Researcher: Which surface of the target, a Streptomyces helicase associated domain protein, does this nanobody cover?

Target: MTKSPRKAQQAFQRGLAALTQWVEREGADRSVPRGHGEPIAVHGEAEPVTVKLGICITNTKTRRDKLTTDQLDALRKLGVGWA

Starting nanobody: EVQLVESGGGLVKPGGSLRLSCAASGFTISWFEMAWFRQAPGKEREFVSKITTSGSTYYADSVKGRFTISRDNAKNSLYLQMNSLRAEDTAVYYCARRHLGMGDDYGIWGQGTLVTVSS

Predicted complex (target, then binder):
């Protein structure tokens, strides 16, 4: 099922927020555990939303050809080596 | 637009000192392990020093006690203070940022700054 452009951008932004929070807390010199879920605060949500960060990174790599240059740049800024 | 720019190299006599700077742009330097490497003419690039995200520092045996790595998070910059310089310290010095994760790979490099130690 293909996400709408707004839904796809929202998912990317949540993944980016989760990765940013991870890197700021743990440092980029640690690997994200495969099954790690990262809770993030989302505007308009009463409870934290958990991002499956390990899966998110893998899926984003698989779909690299569909990312915009701005999305790739954001990932490279966070240290993603394939971006 | 992720970029590292080294400066501070030059000609210095044995026993002298130099301070190298590495200005980072496009990322937050304190979030990454950062390192200095050097390459002398005819030799492979070699590790000099690194600073981890927690602030732990490490040095190659050949520079321990003479070189000090540091960073200034407010200036988003990495430094290498080099004291008691010797002829064998002559090299192009490079600043590098490690990729996300724990591999040995440094994926972002500066263009280098030349240090020449000569009488």
């Amino acid at each position: 099922m293909t996400k709408s452009p707004r839904k796809a951008q929202q998912a990317f932004q949540r993944g980016l927020a989760a990765l940013t929070q991870w890197v700021e807390r743990e440092g980029a010199d640690r690997s994200v555990p495969r099954g790690h879920g990262e809770p993030i605060a989302v505007h308009g949500e009463a409870e934290p939303v958990t991002v499956k960060l390990g899966i998110c990174i893998t899926n984003t790599k698989t779909r690299r050809d569909k990312l915009t240059t701005d999305q790739l740049d954001a990932l490279r800024k966070l240290g993603v080596g394939w971006a | 637009e992720v970029q590292l720019v080294e400066s501070g190299g030059g000609l210095v006599k044995p026993g002298g000192s130099l301070r190298l700077s590495c200005a980072a742009s496009g990322f937050t330097i304190s979030w990454f392990e950062m390192a200095w490497f050097r390459q002398a003419p005819g030799k492979e690039r070699e590790f000099v020093s690194k600073i981890t995200t927690s602030g732990s520092t490490y040095y190659a045996d050949s520079v321990k006690g003479r070189f000090t790595i540091s960073r200034d998070n407010a200036k988003n910059s990495l430094y290498l203070q080099m004291n008691s310089l010797r002829a064998e310290d002559t090299a192009v010095y490079y600043c590098a940022r490690r990729h996300l994760g724990m591999g040995d790979d440094y994926g972002i490099w500066g263009q280098g700054t030349l240090v020449t130690v000569s009488s």

Modeller: It covers two target loops, G27 to S31 and G79 to G81, and the helical stretches just before them. Numbering runs sequentially along each chain, without an antibody scheme. All structures and outcomes here are computed predictions, and none is confirmed by experiment.

Researcher: What happens with R to H at position 97 and L to E at position 100 of the binder?

Modeller: The mutant ranks far lower than the start. Originally, in CDR3, R97 hydrogen-bonds to the target's R76 backbone and L100 rests against target L19, A28, G79 and V80. The mutant cannot be placed reliably. A charge probably suits that nonpolar patch poorly, though either substitution could be responsible.

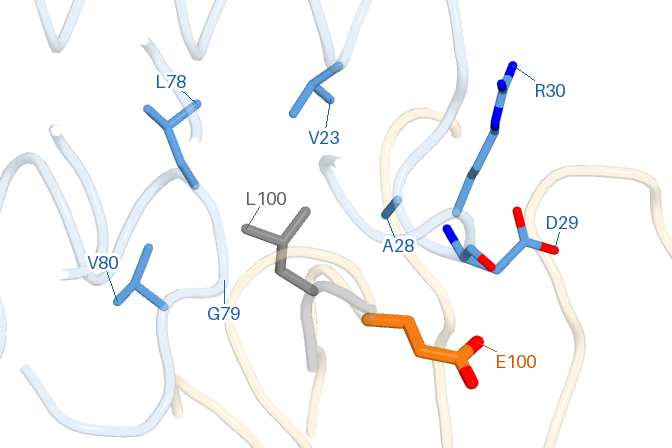
L to E at position 100 near target A28, G79 and V80, with the old side chain gray, the new one orange and target residues blue. In every panel, a dashed line is a polar contact in that particular model; the discussion ignores those that don't recur across predictions.

Researcher: And G to D at position 26?

Modeller: It comes out ahead in the prediction and becomes the current lead. In CDR1, glycine only grazes target K77, whereas aspartate lies against it. The added contact or opposite charge may help.

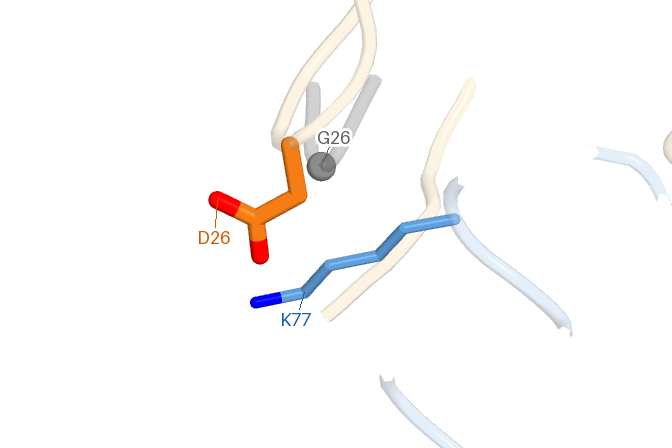
G to D at position 26, beside target K77.

Researcher: What about E to L at position 33 with T to R at position 52?

Modeller: The calculation favors the pair, and both join the current lead. Leucine replaces a negative charge near target D29 with a neutral contact. In CDR2, where threonine hardly reached D29, arginine forms a salt bridge and a hydrogen bond to its backbone. Binder G101 also gains a backbone hydrogen bond with target R30. Better charge matching is the likely explanation.

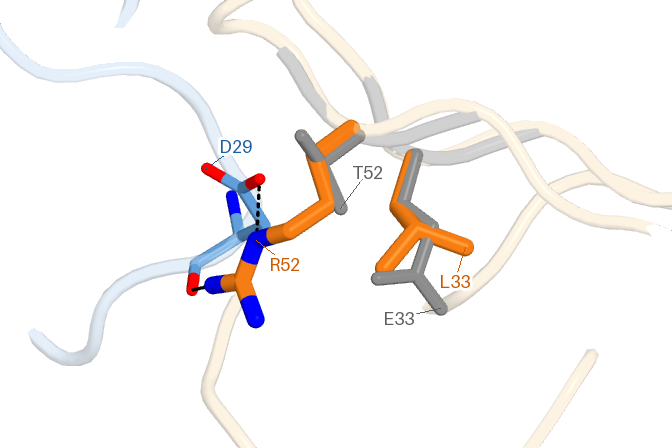
E to L at position 33 and T to R at position 52, with target D29.

Researcher: D to I at position 26, with F to L at position 32?

Modeller: This mutant is far inferior by the score. Binder D26 was touching target K77, and F32 was seated on target A28, L78 and G79. No dependable arrangement emerges for the mutant, so contacts cannot assign the blame.

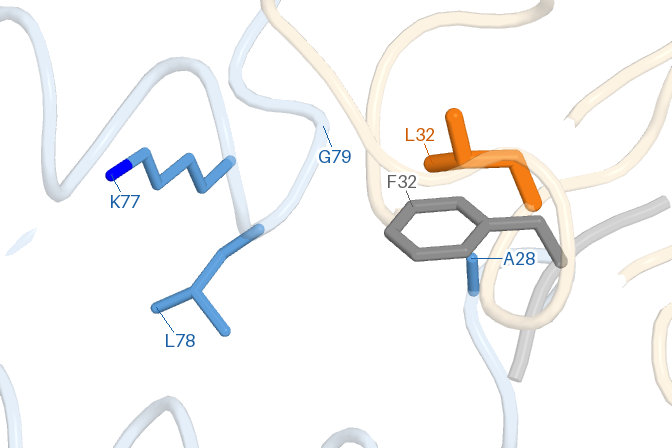
F to L at position 32, near target A28, L78 and G79.

Researcher: How do R to G at position 98 and M to E at position 102 fare?

Modeller: They rank higher, and the current lead takes both. Position 98 gives up a marginal contact with target D29, while position 102 stays against target R30, whose positive charge may suit glutamate. Binder L100 gains contact with target V80, although binder W31 and L33 lose target L78 and D29, respectively. Neither substitution earns the credit alone.

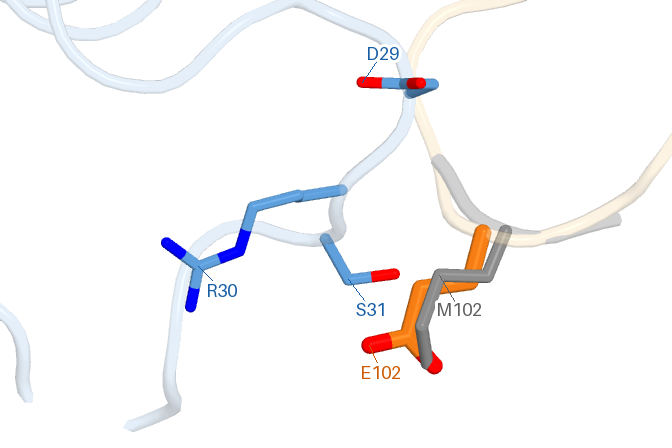
M to E at position 102, with target D29, R30 and S31.

Researcher: R to H at position 52, plus T to N at position 53?

Modeller: That comes out far behind the current lead in the prediction. Histidine offers target D29 a hydrogen bond in place of the salt bridge. Asparagine still touches target G27 but loses threonine's hydrogen bonds to D29. Poorer pairing with that aspartate probably explains the drop.

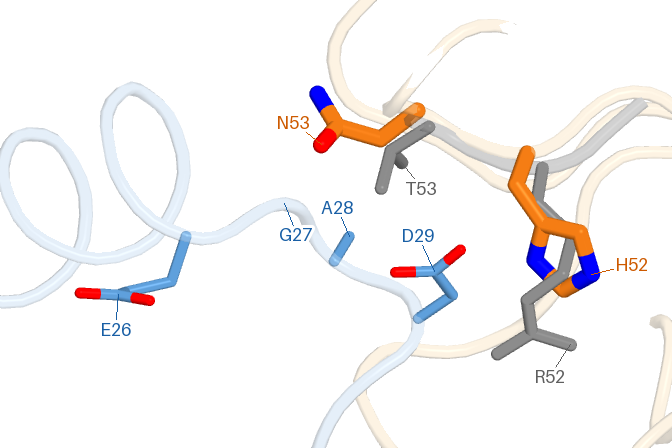
R to H at position 52 and T to N at position 53, near target G27 and D29.

Researcher: And D to Y at position 26 with I to T at position 108?

Modeller: The ranking is about level, so the current lead stays. Tyrosine only skims target K77, position 108 loses its faint contact with target R76, and the binder's framework V2 also leaves R76. These contacts seem to matter little.

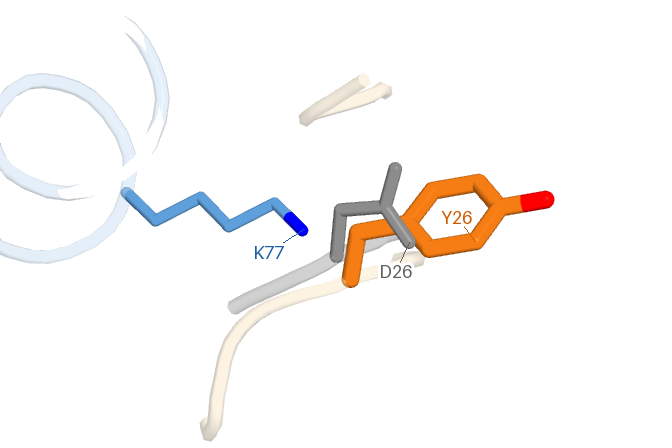
D to Y at position 26, beside target K77.

Researcher: What of W to V at position 31 with E to M at position 102?

Modeller: The calculation disfavors them. Binder W31 spans T20, V23 and E24 on a target helix; valine reaches only V23, though the backbone bond to target A28 survives. Methionine still meets target R30, but without a complementary charge. Either loss could contribute.

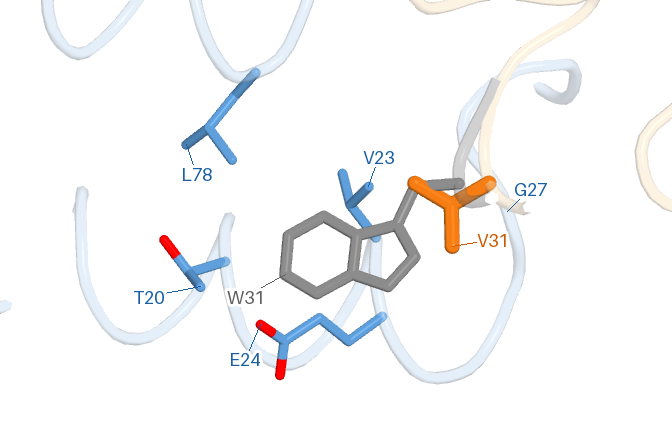
W to V at position 31, with target T20, V23 and E24.

Researcher: F to S at position 32, with G to Y at position 101?

Modeller: The mutant ranks far lower. Serine scarcely reaches target A28 and gives up L78 and G79. Tyrosine adds contact with target S31 but loses glycine's backbone bond to target R30, which binder E102 also leaves. Both sites are disturbed, so the cause may be shared.

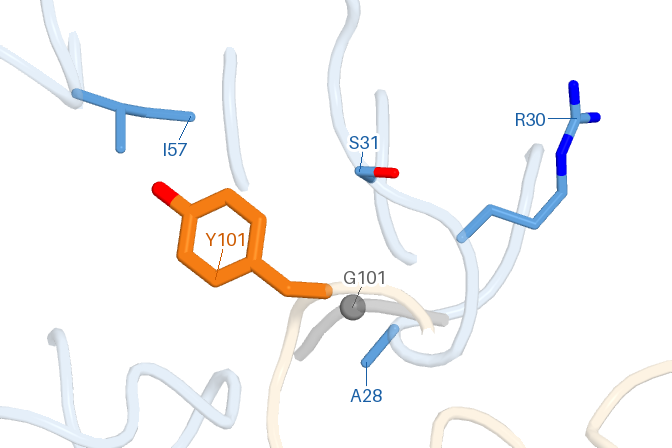
G to Y at position 101, near target A28, R30 and S31.

Researcher: What does F to W at position 32 do?

Modeller: By the score, it is far inferior. Tryptophan touches the same target residues, A28, L78 and G79, but binder V2, D26 and W31 lose target R76, K77 and T20, respectively. The larger ring may nudge its neighbors out of place.

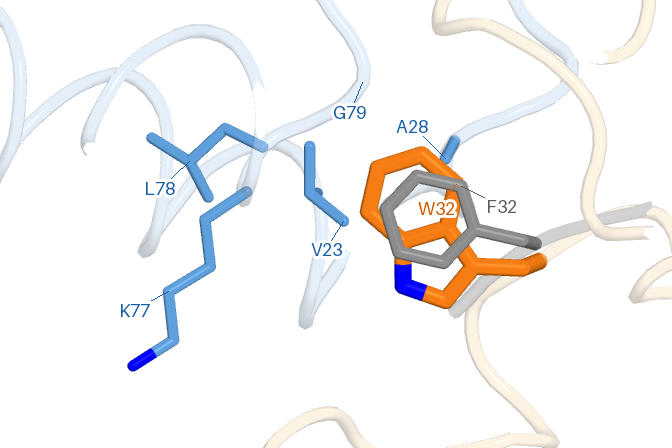
F to W at position 32, with target V23, A28, L78 and G79.

Researcher: And F to W at position 32 together with G to L at position 101?

Modeller: The prediction puts this far behind the current lead, with no trustworthy placement. Whether binder G101's backbone bonds to target A28 and R30 survive is therefore unclear. Tryptophan is already costly alone, so leucine's effect cannot be separated.

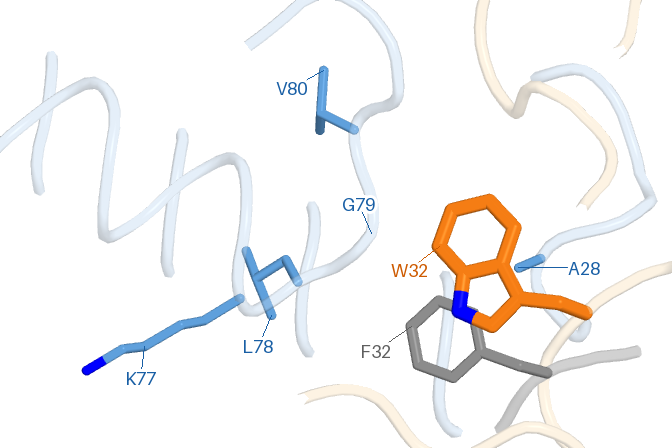
F to W at position 32, near target A28, L78, G79 and V80.

Researcher: T to L at position 53?

Modeller: It is strongly disfavored by the calculation. Leucine still lies against target G27 and D29, but the hydrogen bonds to D29 disappear, as do those from binder R97 and G101 to target K77 and R30. The site appears to need threonine's hydroxyl.

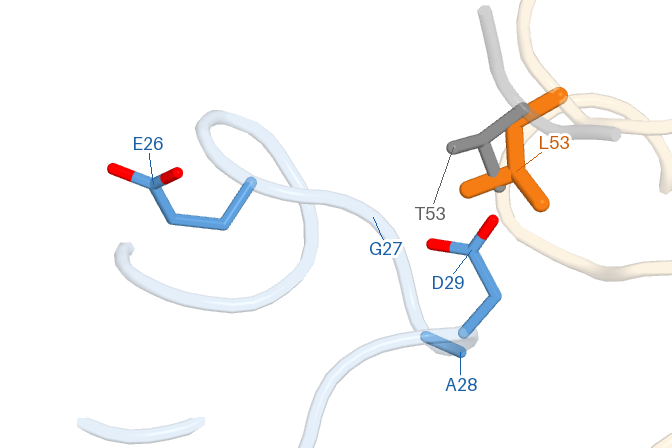
T to L at position 53, beside target G27 and D29.

Researcher: How about D to Y at position 26 with G to F at position 101?

Modeller: Together they rank far lower. Tyrosine again only brushes target K77, which was tolerated earlier, so suspicion falls on phenylalanine. It reaches target L19, W22, V32 and I57, but target R30 loses both its backbone bond to position 101 and its contact with binder E102. Bulk here may distort the fit of CDR3.

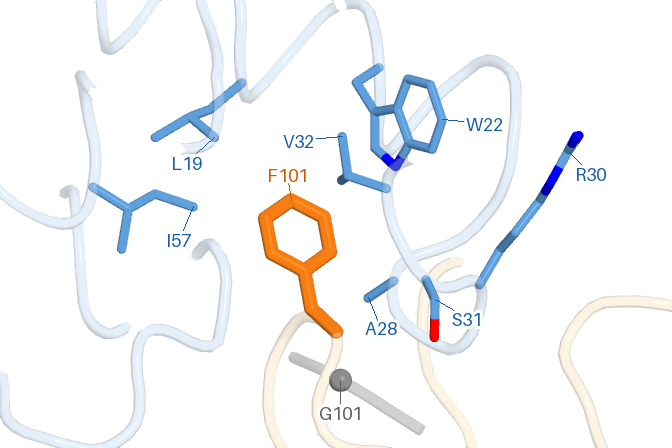
G to F at position 101, among target L19, W22, V32 and I57.

Researcher: T to S at position 53?

Modeller: It roughly ties with the current lead, which keeps threonine. Serine loses contact with target G27 but preserves the hydrogen bonds to D29, supporting a role for the hydroxyl. Binder L33 regains target D29, while G101 loses its bond to target R30, so that bond alone seems dispensable.

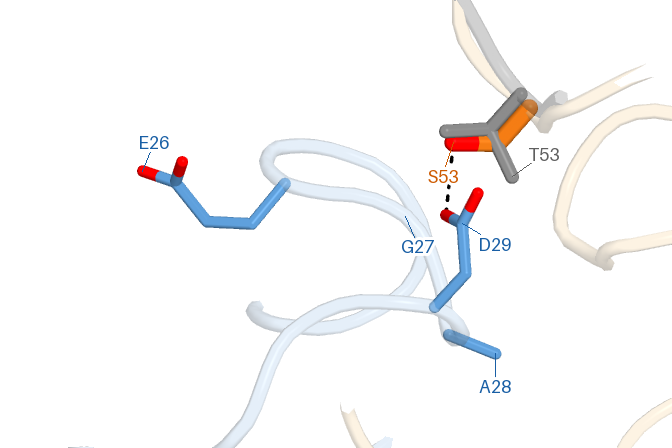
T to S at position 53, beside target G27 and D29.

Researcher: And L to W at position 100?

Modeller: The mutant comes out far behind in the prediction. Tryptophan keeps the backbone bond to target G79 and newly reaches target V32 and I57, but leaves V80. Binder G101 also loses its bond to target R30. The ring is probably too large to sit as leucine does.

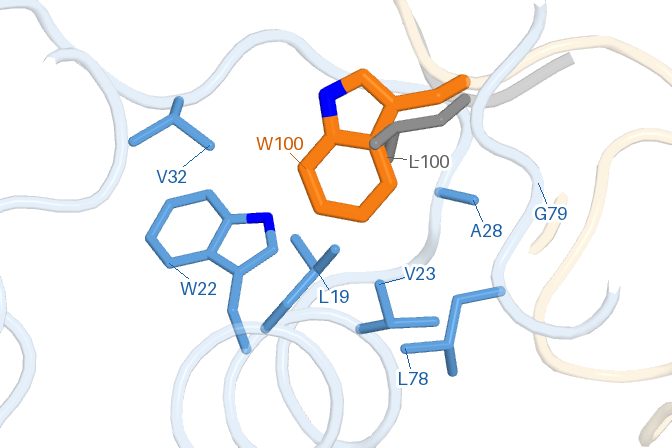
L to W at position 100, with target L19, A28, V32 and G79.

Researcher: D to S at position 26?

Modeller: The score is essentially unchanged, and aspartate stays. Serine makes only glancing contact with target K77, so a negative charge seems unnecessary. The contacts do not fully explain aspartate's advantage over glycine.

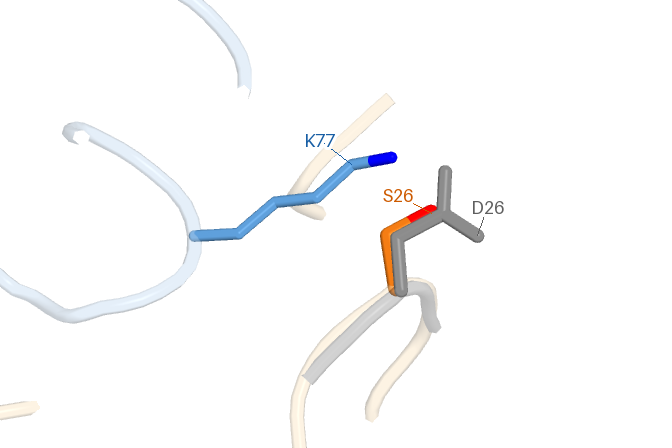
D to S at position 26, beside target K77.

Researcher: Which design ranks highest overall?

Modeller: The current lead, far above the start and with a confidently predicted interface. It carries D26, L33, R52, G98 and E102.

Its sequence: EVQLVESGGGLVKPGGSLRLSCAASDFTISWFLMAWFRQAPGKEREFVSKIRTSGSTYYADSVKGRFTISRDNAKNSLYLQMNSLRAEDTAVYYCARGHLGEGDDYGIWGQGTLVTVSS

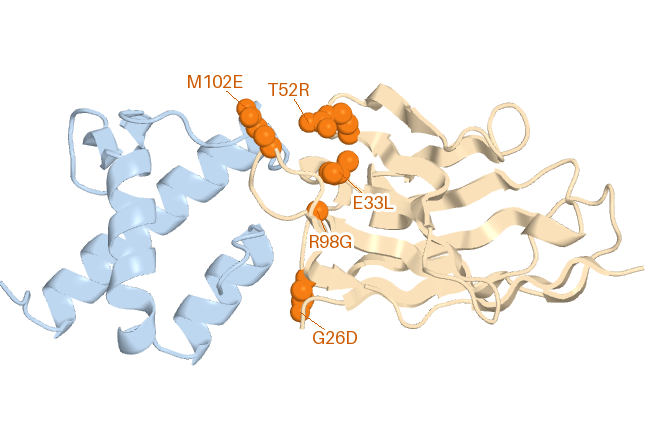
The final complex, with the target pale blue, the binder pale orange and side chains that differ from the start as orange spheres.

Researcher: So what does this target want from a binder?

Modeller: Around target D29, the predictions favor binder R52 for a salt bridge, paired with an uncharged position 33, and a small hydroxyl side chain at 53. Near target R30, they favor binder E102 together with G98.

Over the nonpolar surface, they favor binder W31 on the helix, and F32 and L100 between the target's loops. Glycine is preferred at 101, where the backbones meet, although its replacements appear only alongside other substitutions. Position 26 accepts aspartate, serine or tyrosine.

The predictions argue against a negative charge beside target D29, losing the hydroxyl at binder position 53, and tryptophan at 32 or 100. Less certainly, they disfavor shrinking 31 or 32, a charge at 100, and bulk at 101.